# Editing a minibinder against DNA protection during starvation protein

The starting design is a 63-residue minibinder that rests three helices and their connecting loops against DNA protection during starvation protein from Mycoplasmatota. All structures and binding effects described here are computed, not measured.

Starting design: MKLSEQMRAFLESLRALIRGEGGPEDIPYVDPSELSDEEFEAYAEFLFSDEDPEEFVERMLNQ

Target: MMVKMLNQLQASLTIFYANAKNFHWNLQDIDFLLIHKYTDKLAQKTNDFIDEIAEKVRALDKIAISSFSEISQNSSFEQFPSKIWTTEEVLDKLASQIEKIIEICKEIQQSQASEIDYLVYPLIDEIVLYFHKELWKVYAQKPSS

In silico complex, binder last:
């Protein structure tokens, strides 16, 4: 149960990383500079979390998923198509994806885990805290209209 | 530093969220083009770092 949830989180973060890079590379807007740099920061931190989750799966004596088909099957959301993105589109997609990541983390925190749950929960708490703060930054950057 | 109206509104929303009041959708937009150079530098630093939101609020309000 714990490993299945960790695989779901890792796969979802892997897709989020790919989406963040898509946004980073394909952003086109008059005043894009902050969002261009911000998506790169999100992608880098997300990549670090992907590695840490995979290492927890290994610490539980299970194989970390890595193939594209496994990532696609386990992710809670999908990759977006490669296209030119506006800042408004990017910020909307970032907010919804971060909210889903937080939901997955909360499901793990609410699970009745085994006696080794203390190996995992400190990492999950770190990820939740990070993405809550990032969600605040995303909303600050969204024009309200 | 003299804080713009929008920066004050942003900081108060962060304080509320830190206390567990409201949700992220209540955070007002911050238009970077209407920030002073000092405000912009501090805001950008907050966006791109792992600075504790509580520390950010305190240093902005206490300047």
């Amino acid at each position: 149960m714990m490993v299945k949830m960790l695989n779901q989180l890792q796969a979802s973060l892997t897709i989020f990383y790919a989406n963040a890079k898509n946004f980073h590379w394909n952003l086109q807007d008059i005043d894009f500079l902050l969002i261009h740099k911000y998506t790169d920061k999100l992608a880098q931190k997300t990549n670090d979390f992907i590695d840490e989750i995979a290492e927890k799966v290994r610490a539980l004596d299970k194989i970390a998923i890595s193939s594209f088909s496994e990532i696609s099957q386990n992710s809670s959301f999908e990759q977006f198509p490669s296209k030119i993105w506006t800042t408004e589109e990017v910020l909307d997609k970032l907010a919804s994806q971060i909210e889903k990541i937080i939901e997955i983390c909360k499901e793990i925190q609410q699970s009745q885990a085994s006696e080794i749950d203390y190996l995992v929960y400190p990492l999950i708490d770190e990820i939740v805290l990070y993405f809550h703060k990032e969600l605040w930054k995303v909303y600050a950057q969204k024009p309200s209209s | 530093m003299k804080l713009s109206e929008q920066m004050r509104a942003f900081l108060e929303s962060l304080r509320a969220l830190i206390r567990g009041e409201g949700g992220p959708e209540d955070i007002p937009y911050v238009d970077p083009s209407e920030l002073s150079d000092e405000e912009f530098e501090a805001y950008a630093e907050f966006l791109f770092s792992d600075e504790d939101p509580e520390e950010f609020v305190e240093r902005m309000l206490n300047q």

Binder L14, L17, I18, I27 and P53 gather around target W136, while binder P32, F40 and F48 cover target L34. Near the end of the binder's helix 2, the backbone of F46, L47 and S49 hydrogen-bonds to target K137. Each mutant is built on and compared with the best design so far, called the reference.

## F48Y and P53E

What happens when helix 2 gains a hydroxyl and helix 3 a negative charge?

Result: The mutant comes out far behind in the prediction and cannot be placed reliably. Binder F48 lies against target L34, K37 and Y38 in the reference, and P53 against target K133 and W136, so either patch could be disturbed.

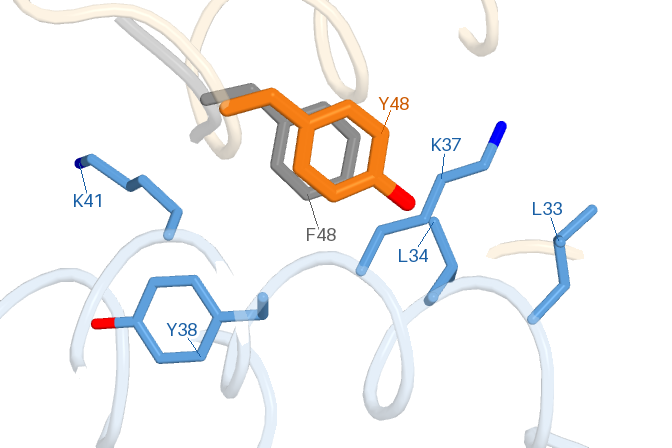
F48Y near target L34, K37 and Y38, with the old side chain gray, the new one orange and target residues blue. Each close-up shows one of several predicted models, with close polar atoms joined by dashes; the description keeps to bonds found in a majority of the models.

## L17R and P24D

Can charges replace a leucine in helix 1 and a proline in the following loop?

Result: Predicted binding weakens sharply, leaving the pose uncertain. The original leucine touches target W136, and the proline target L135 and Y139. Charges probably suit this nonpolar surface poorly.

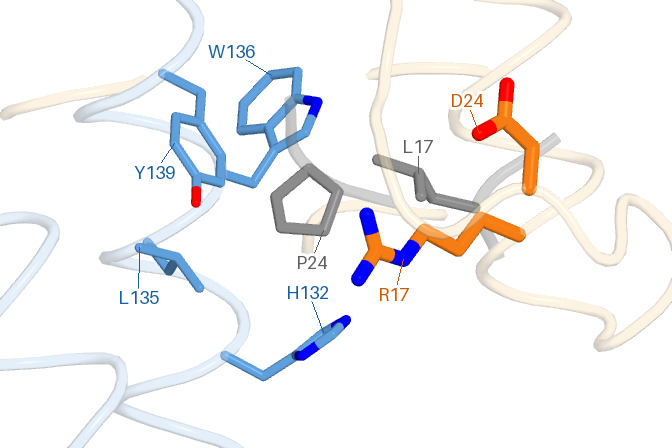
L17R and P24D near target L135, W136 and Y139.

## E25L, P28V, L47F and P53L

Does more hydrophobic bulk in the first loop and helices 2 and 3 help?

Result: These edits are predicted to weaken binding greatly, and no dependable pose emerges. In the reference, E25 meets target Y139, P28 grazes target A140, and L47 rests on target K137 and Q141. With P53 also replaced, the cause is unresolved.

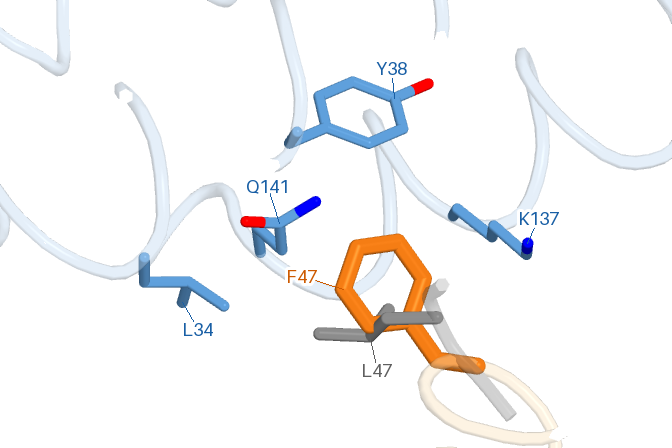
L47F near target L34, K137 and Q141.

## I18L, L47K and F48H

What if helix 2 ends in polar residues while helix 1 takes a conservative edit?

Result: The prediction puts this mutant far behind, without a settled placement. Binder I18 normally touches target W136. Lysine and histidine may be poor substitutes for the hydrophobic packing of binder L47 and F48.

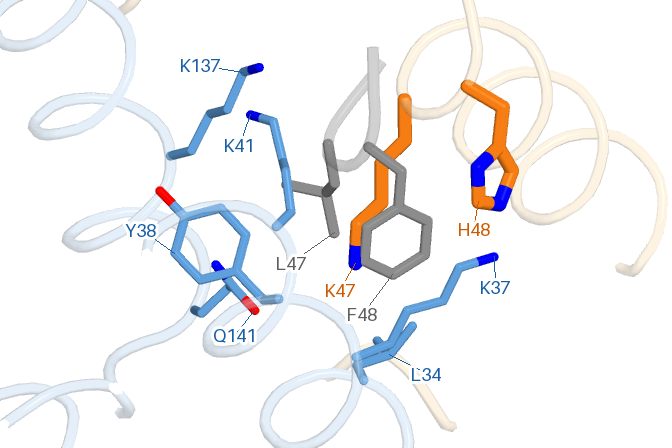
L47K and F48H, overlaid on the earlier pose, near target L34, Y38 and K137.

## Y29S, V30W and L47Q

Can the loop shift its aromatic ring by one position while helix 2 takes a glutamine?

Result: Modelled binding is much weaker and the arrangement unclear. Besides L47, the edits replace Y29, which lies along target Q141, K142 and P143, and V30, whose backbone hydrogen-bonds to that of target A140.

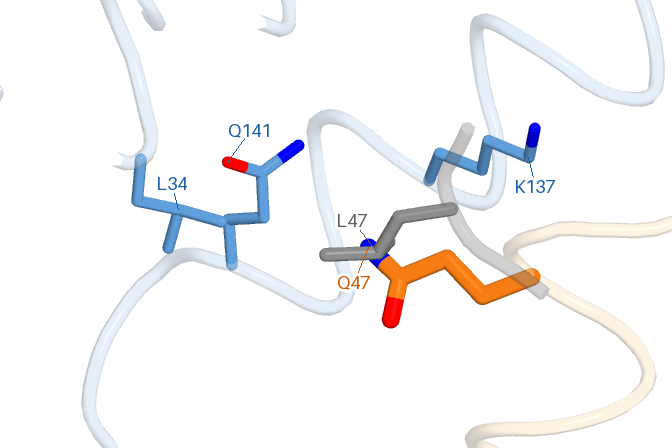
L47Q near target L34, K137 and Q141.

## L17F, F46Y, L47N and P53V

How does the interface take edits in all three helices?

Result: It comes out far behind in the prediction, with no trustworthy pose. Every replaced residue touches target W136 or K137. Although binder F46 and L47 hydrogen-bond through their backbone, their side chains may help position it.

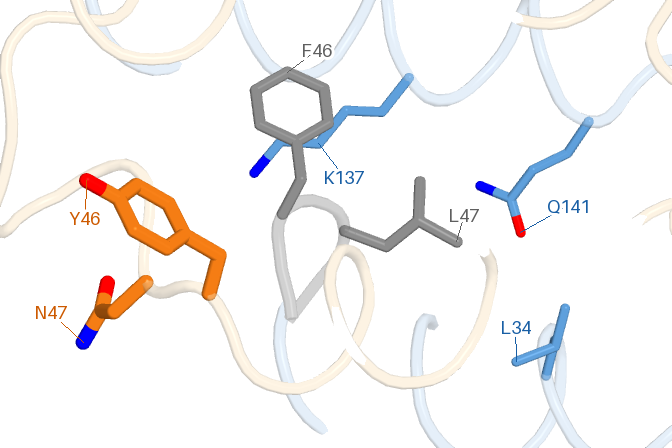
L47N and F46Y, overlaid on the earlier pose, near target K137 and Q141.

## Y43M and L47N

What if only helix 2 changes, losing a ring and gaining an amide?

Result: Predicted binding again drops steeply, and placement is uncertain. Binder Y43 only brushes target A140 and Q141, making the better-packed L47 a plausible, though unisolated, cause.

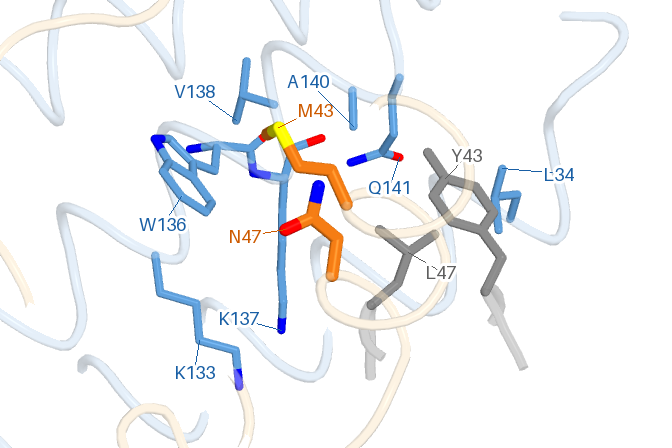
L47N and Y43M near target K137, A140 and Q141.

## I27V

Does trimming one carbon from a loop side chain matter?

Result: The mutant comes out ahead in the prediction and becomes the reference. Valine touches target W136, Y139 and A140 just as isoleucine does, while binder L47 loses a backbone hydrogen bond to target K41. These contacts do not explain the gain.

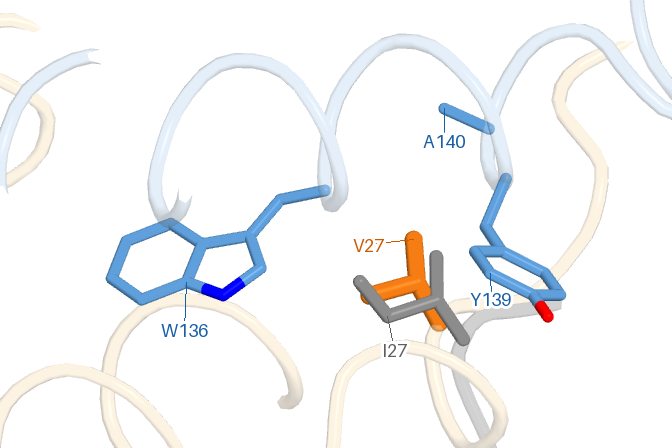
I27V near target W136, Y139 and A140.

## P32W and F40S

Can a large ring in the loop stand in for one in helix 2?

Result: The exchange is predicted to weaken binding greatly, leaving no reliable pose. Both original residues cover target L34. Tryptophan may crowd it, or serine may leave it exposed.

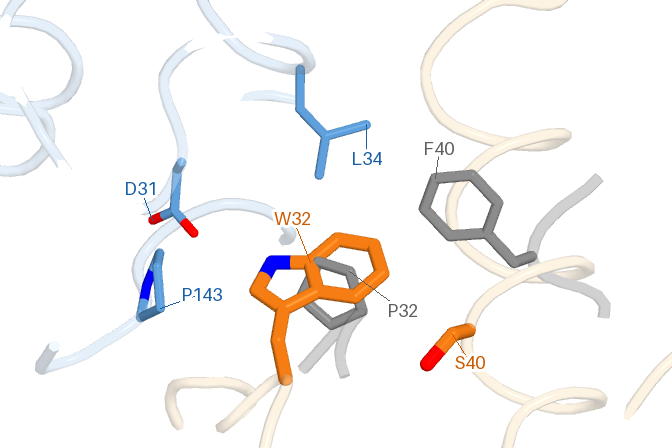
P32W and F40S near target D31, L34 and P143.

## M7F, F10K, I18M and A44E

What follows from reworking helix 1 and adding an acid to helix 2?

Result: Predicted binding strengthens, and all four edits enter the reference. Binder K10 keeps the contact with target A140 and adds a hydrogen bond to its backbone, a possible contributor. M18 still meets target W136, E44 only grazes target L34, and position 7 remains without steady contact.

Elsewhere, binder Y29 gains a hydrogen bond to target D31, L14 moves from target W136 to A140, and L17 reaches target Y139. Binder P24 and E25 leave target L135 and Y139, respectively.

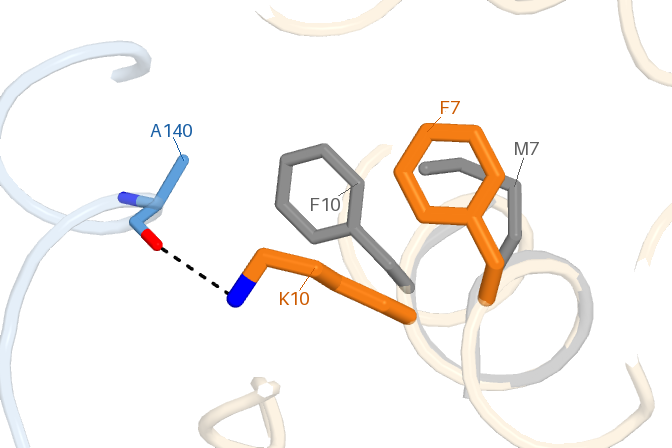
F10K and M7F with target A140, the old binder overlaid on the new pose.

## D37P, F40Y and M60V

How do edits in helices 2 and 3 fare when only position 40 steadily touches the target?

Result: They come out ahead in the prediction and are kept. Tyrosine preserves the packing on target L34, while binder E44 and D52 gain salt bridges with target K37 and K133, respectively. The benefit may be partly indirect.

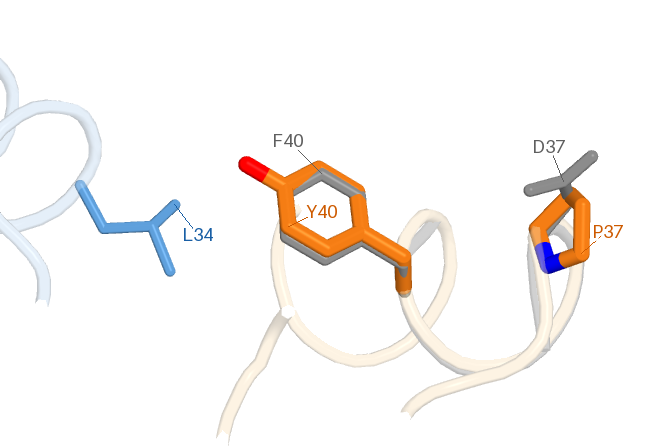
F40Y and D37P with target L34.

## Q6E

Does a new charge on helix 1, outside the interface, matter?

Result: The edit is predicted to weaken binding and is dropped. Neither glutamine nor glutamate holds a target contact, so contacts offer no explanation.

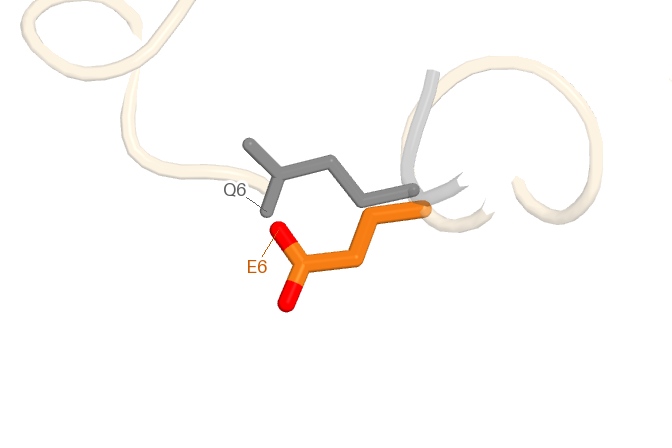
Q6E, with no target residue close enough to draw.

## D31P and F56I

What if a loop acid becomes proline and helix 3 loses a ring?

Result: The pair is predicted to strengthen binding and joins the reference. Binder D31 sits near target D31, so its replacement plausibly relieves repulsion, though F56I may contribute. Neither new residue makes lasting target contact. Binder Y29, L47 and F48 gain packing on target S144, K137 and L34, respectively, while both recent salt bridges disappear.

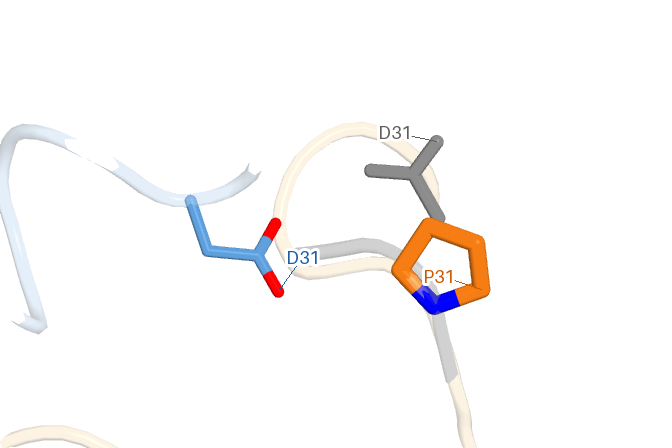
Binder D31P near target D31.

## K10F and Y40F

Can helices 1 and 2 take back their original phenylalanines?

Result: This mutant falls far behind in the prediction. Packing on target A140 and L34 survives, but binder position 10 loses its hydrogen bond. Binder Y29 also leaves target D31 and S144 for K142. The lost hydrogen bonds may matter, though neither reversal is tested alone.

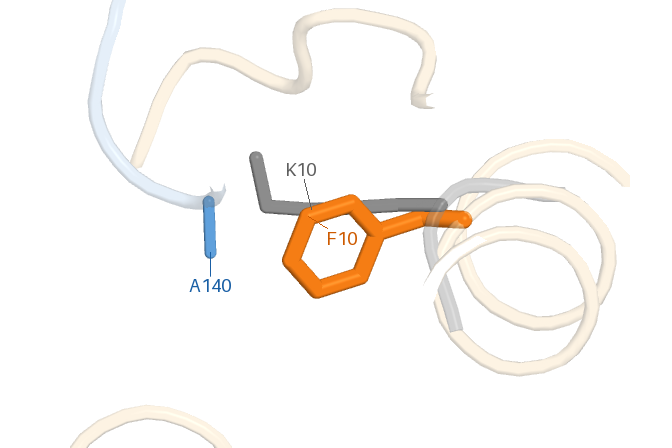
K10F near target A140.

## Y43L, E44R, F46E and P53A

What if helix 2 loses two rings and changes its charges while helix 3 loses a proline?

Result: Computed binding is far weaker, with an unresolved pose. In the reference, Y43 touches target L34 and hydrogen-bonds to the A140 backbone, while E44 skims target L34 and K37. F46 and P53 both press on target K137, so several supports may go together.

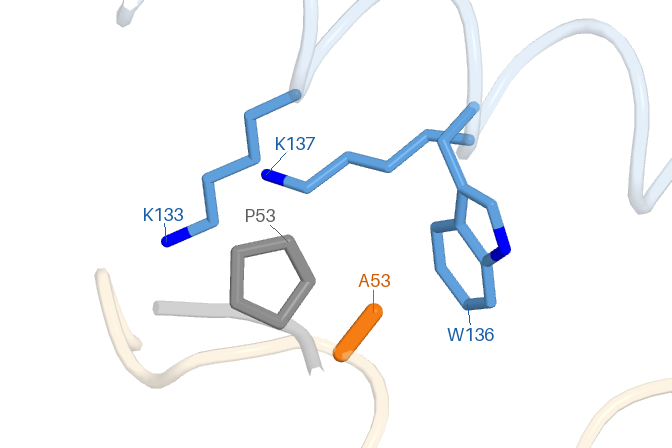
P53A near target K133, W136 and K137.

## V27T and D52N

Do two loop positions tolerate similar shapes with different chemistry?

Result: The mutant comes out behind in the prediction. Light contacts vanish, those of V27 with target Y139 and A140 and that of D52 with target K133. Added polarity at 27 or lost charge at 52 could be responsible.

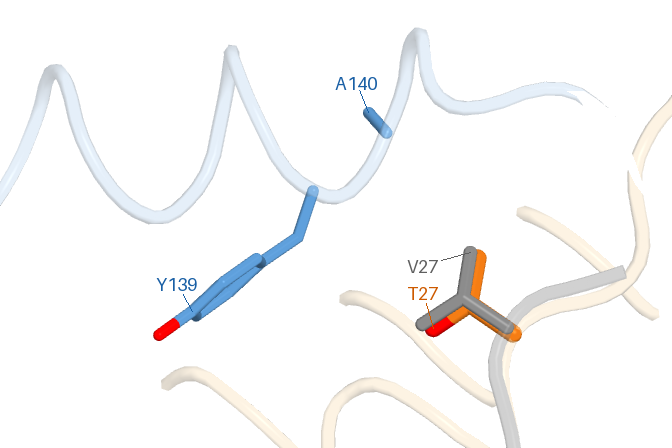
V27T with target Y139 and A140.

## L17A, Y29L, L47N and F48W

Can a larger ring at 48 accompany smaller or more polar residues elsewhere?

Result: Binding is predicted to weaken greatly, and no convincing placement appears. Alanine probably cannot cover target W136 and Y139 as L17 does, and leucine lacks the hydroxyl that Y29 can offer target D31. Both helix 2 edits also alter residues covering target L34.

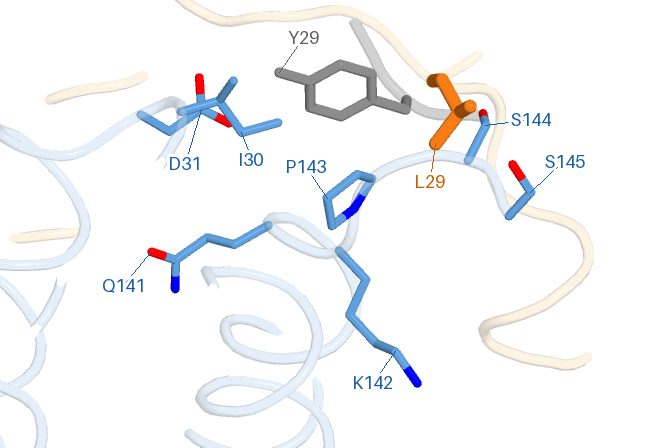
Y29L, overlaid on the earlier pose, near target D31, P143 and S144.

## F48Y

What does this helix 2 hydroxyl do alone?

Result: The mutant comes out about level in the prediction, and the reference stays. Tyrosine keeps the packing on target L34, K37, Y38 and K41 and hydrogen-bonds to the L34 backbone. Binder L47 loses its bond to target K41 and its packing on K137. This tolerance suggests that P53E hurts the first mutant, although the backgrounds differ.

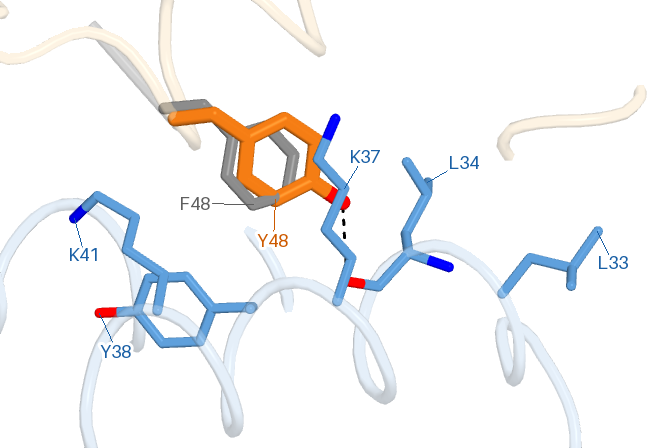
F48Y near target L34, K37, Y38 and K41.

## L17F, P24V, Y43H and L47M

Can helix 1, the loop and helix 2 absorb moderate edits together?

Result: The combination lands far behind in the prediction, its pose in doubt. Binder L17 and P24 share target Y139 in the reference, and Y43 and L47 share target L34. Shape may matter here as well as hydrophobicity.

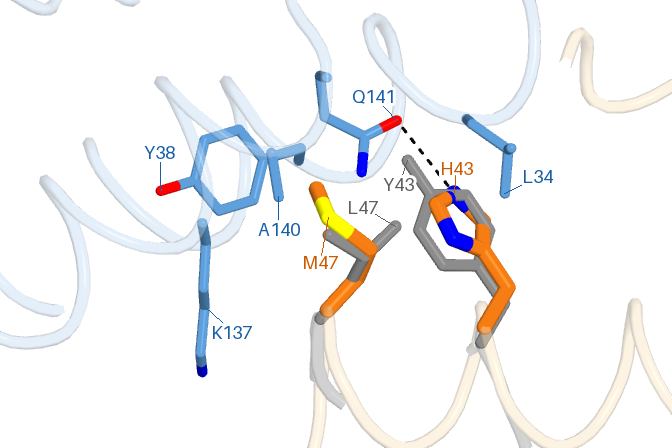
L47M and Y43H near target L34, K137 and A140.

## The final design and what the target wants

The best design comes out far ahead of the start in the prediction, with a confidently modelled interface. It carries M7F, F10K, I18M, I27V, D31P, D37P, F40Y, A44E, F56I and M60V.

Final design: MKLSEQFRAKLESLRALMRGEGGPEDVPYVPPSELSPEEYEAYEEFLFSDEDPEEIVERVLNQ

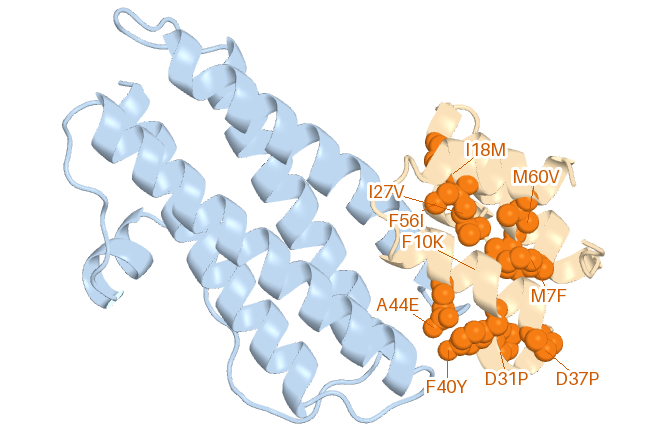
The final complex, with the target pale blue, the binder pale orange and side chains that differ from the start as orange spheres.

The predictions favor nonpolar cover over two patches. Binder L14, L17, M18, P24 and P53 cover the patch formed by target W136, Y139 and A140. Binder P32, Y40, Y43, L47 and a phenylalanine or tyrosine at 48 surround target L34.

They also favor hydrogen bonds around that packing: binder K10 and Y43 to the target A140 backbone, Y29 to target D31, and the binder backbone at 46, 47 and 49 to target K137.

They lean against an acid facing target D31, glutamate at binder position 6, charges at 17 and 24, and replacing L47 or P53. Every mutant altering either of those two falls far behind in the prediction, but always alongside other edits, so their individual importance remains an inference.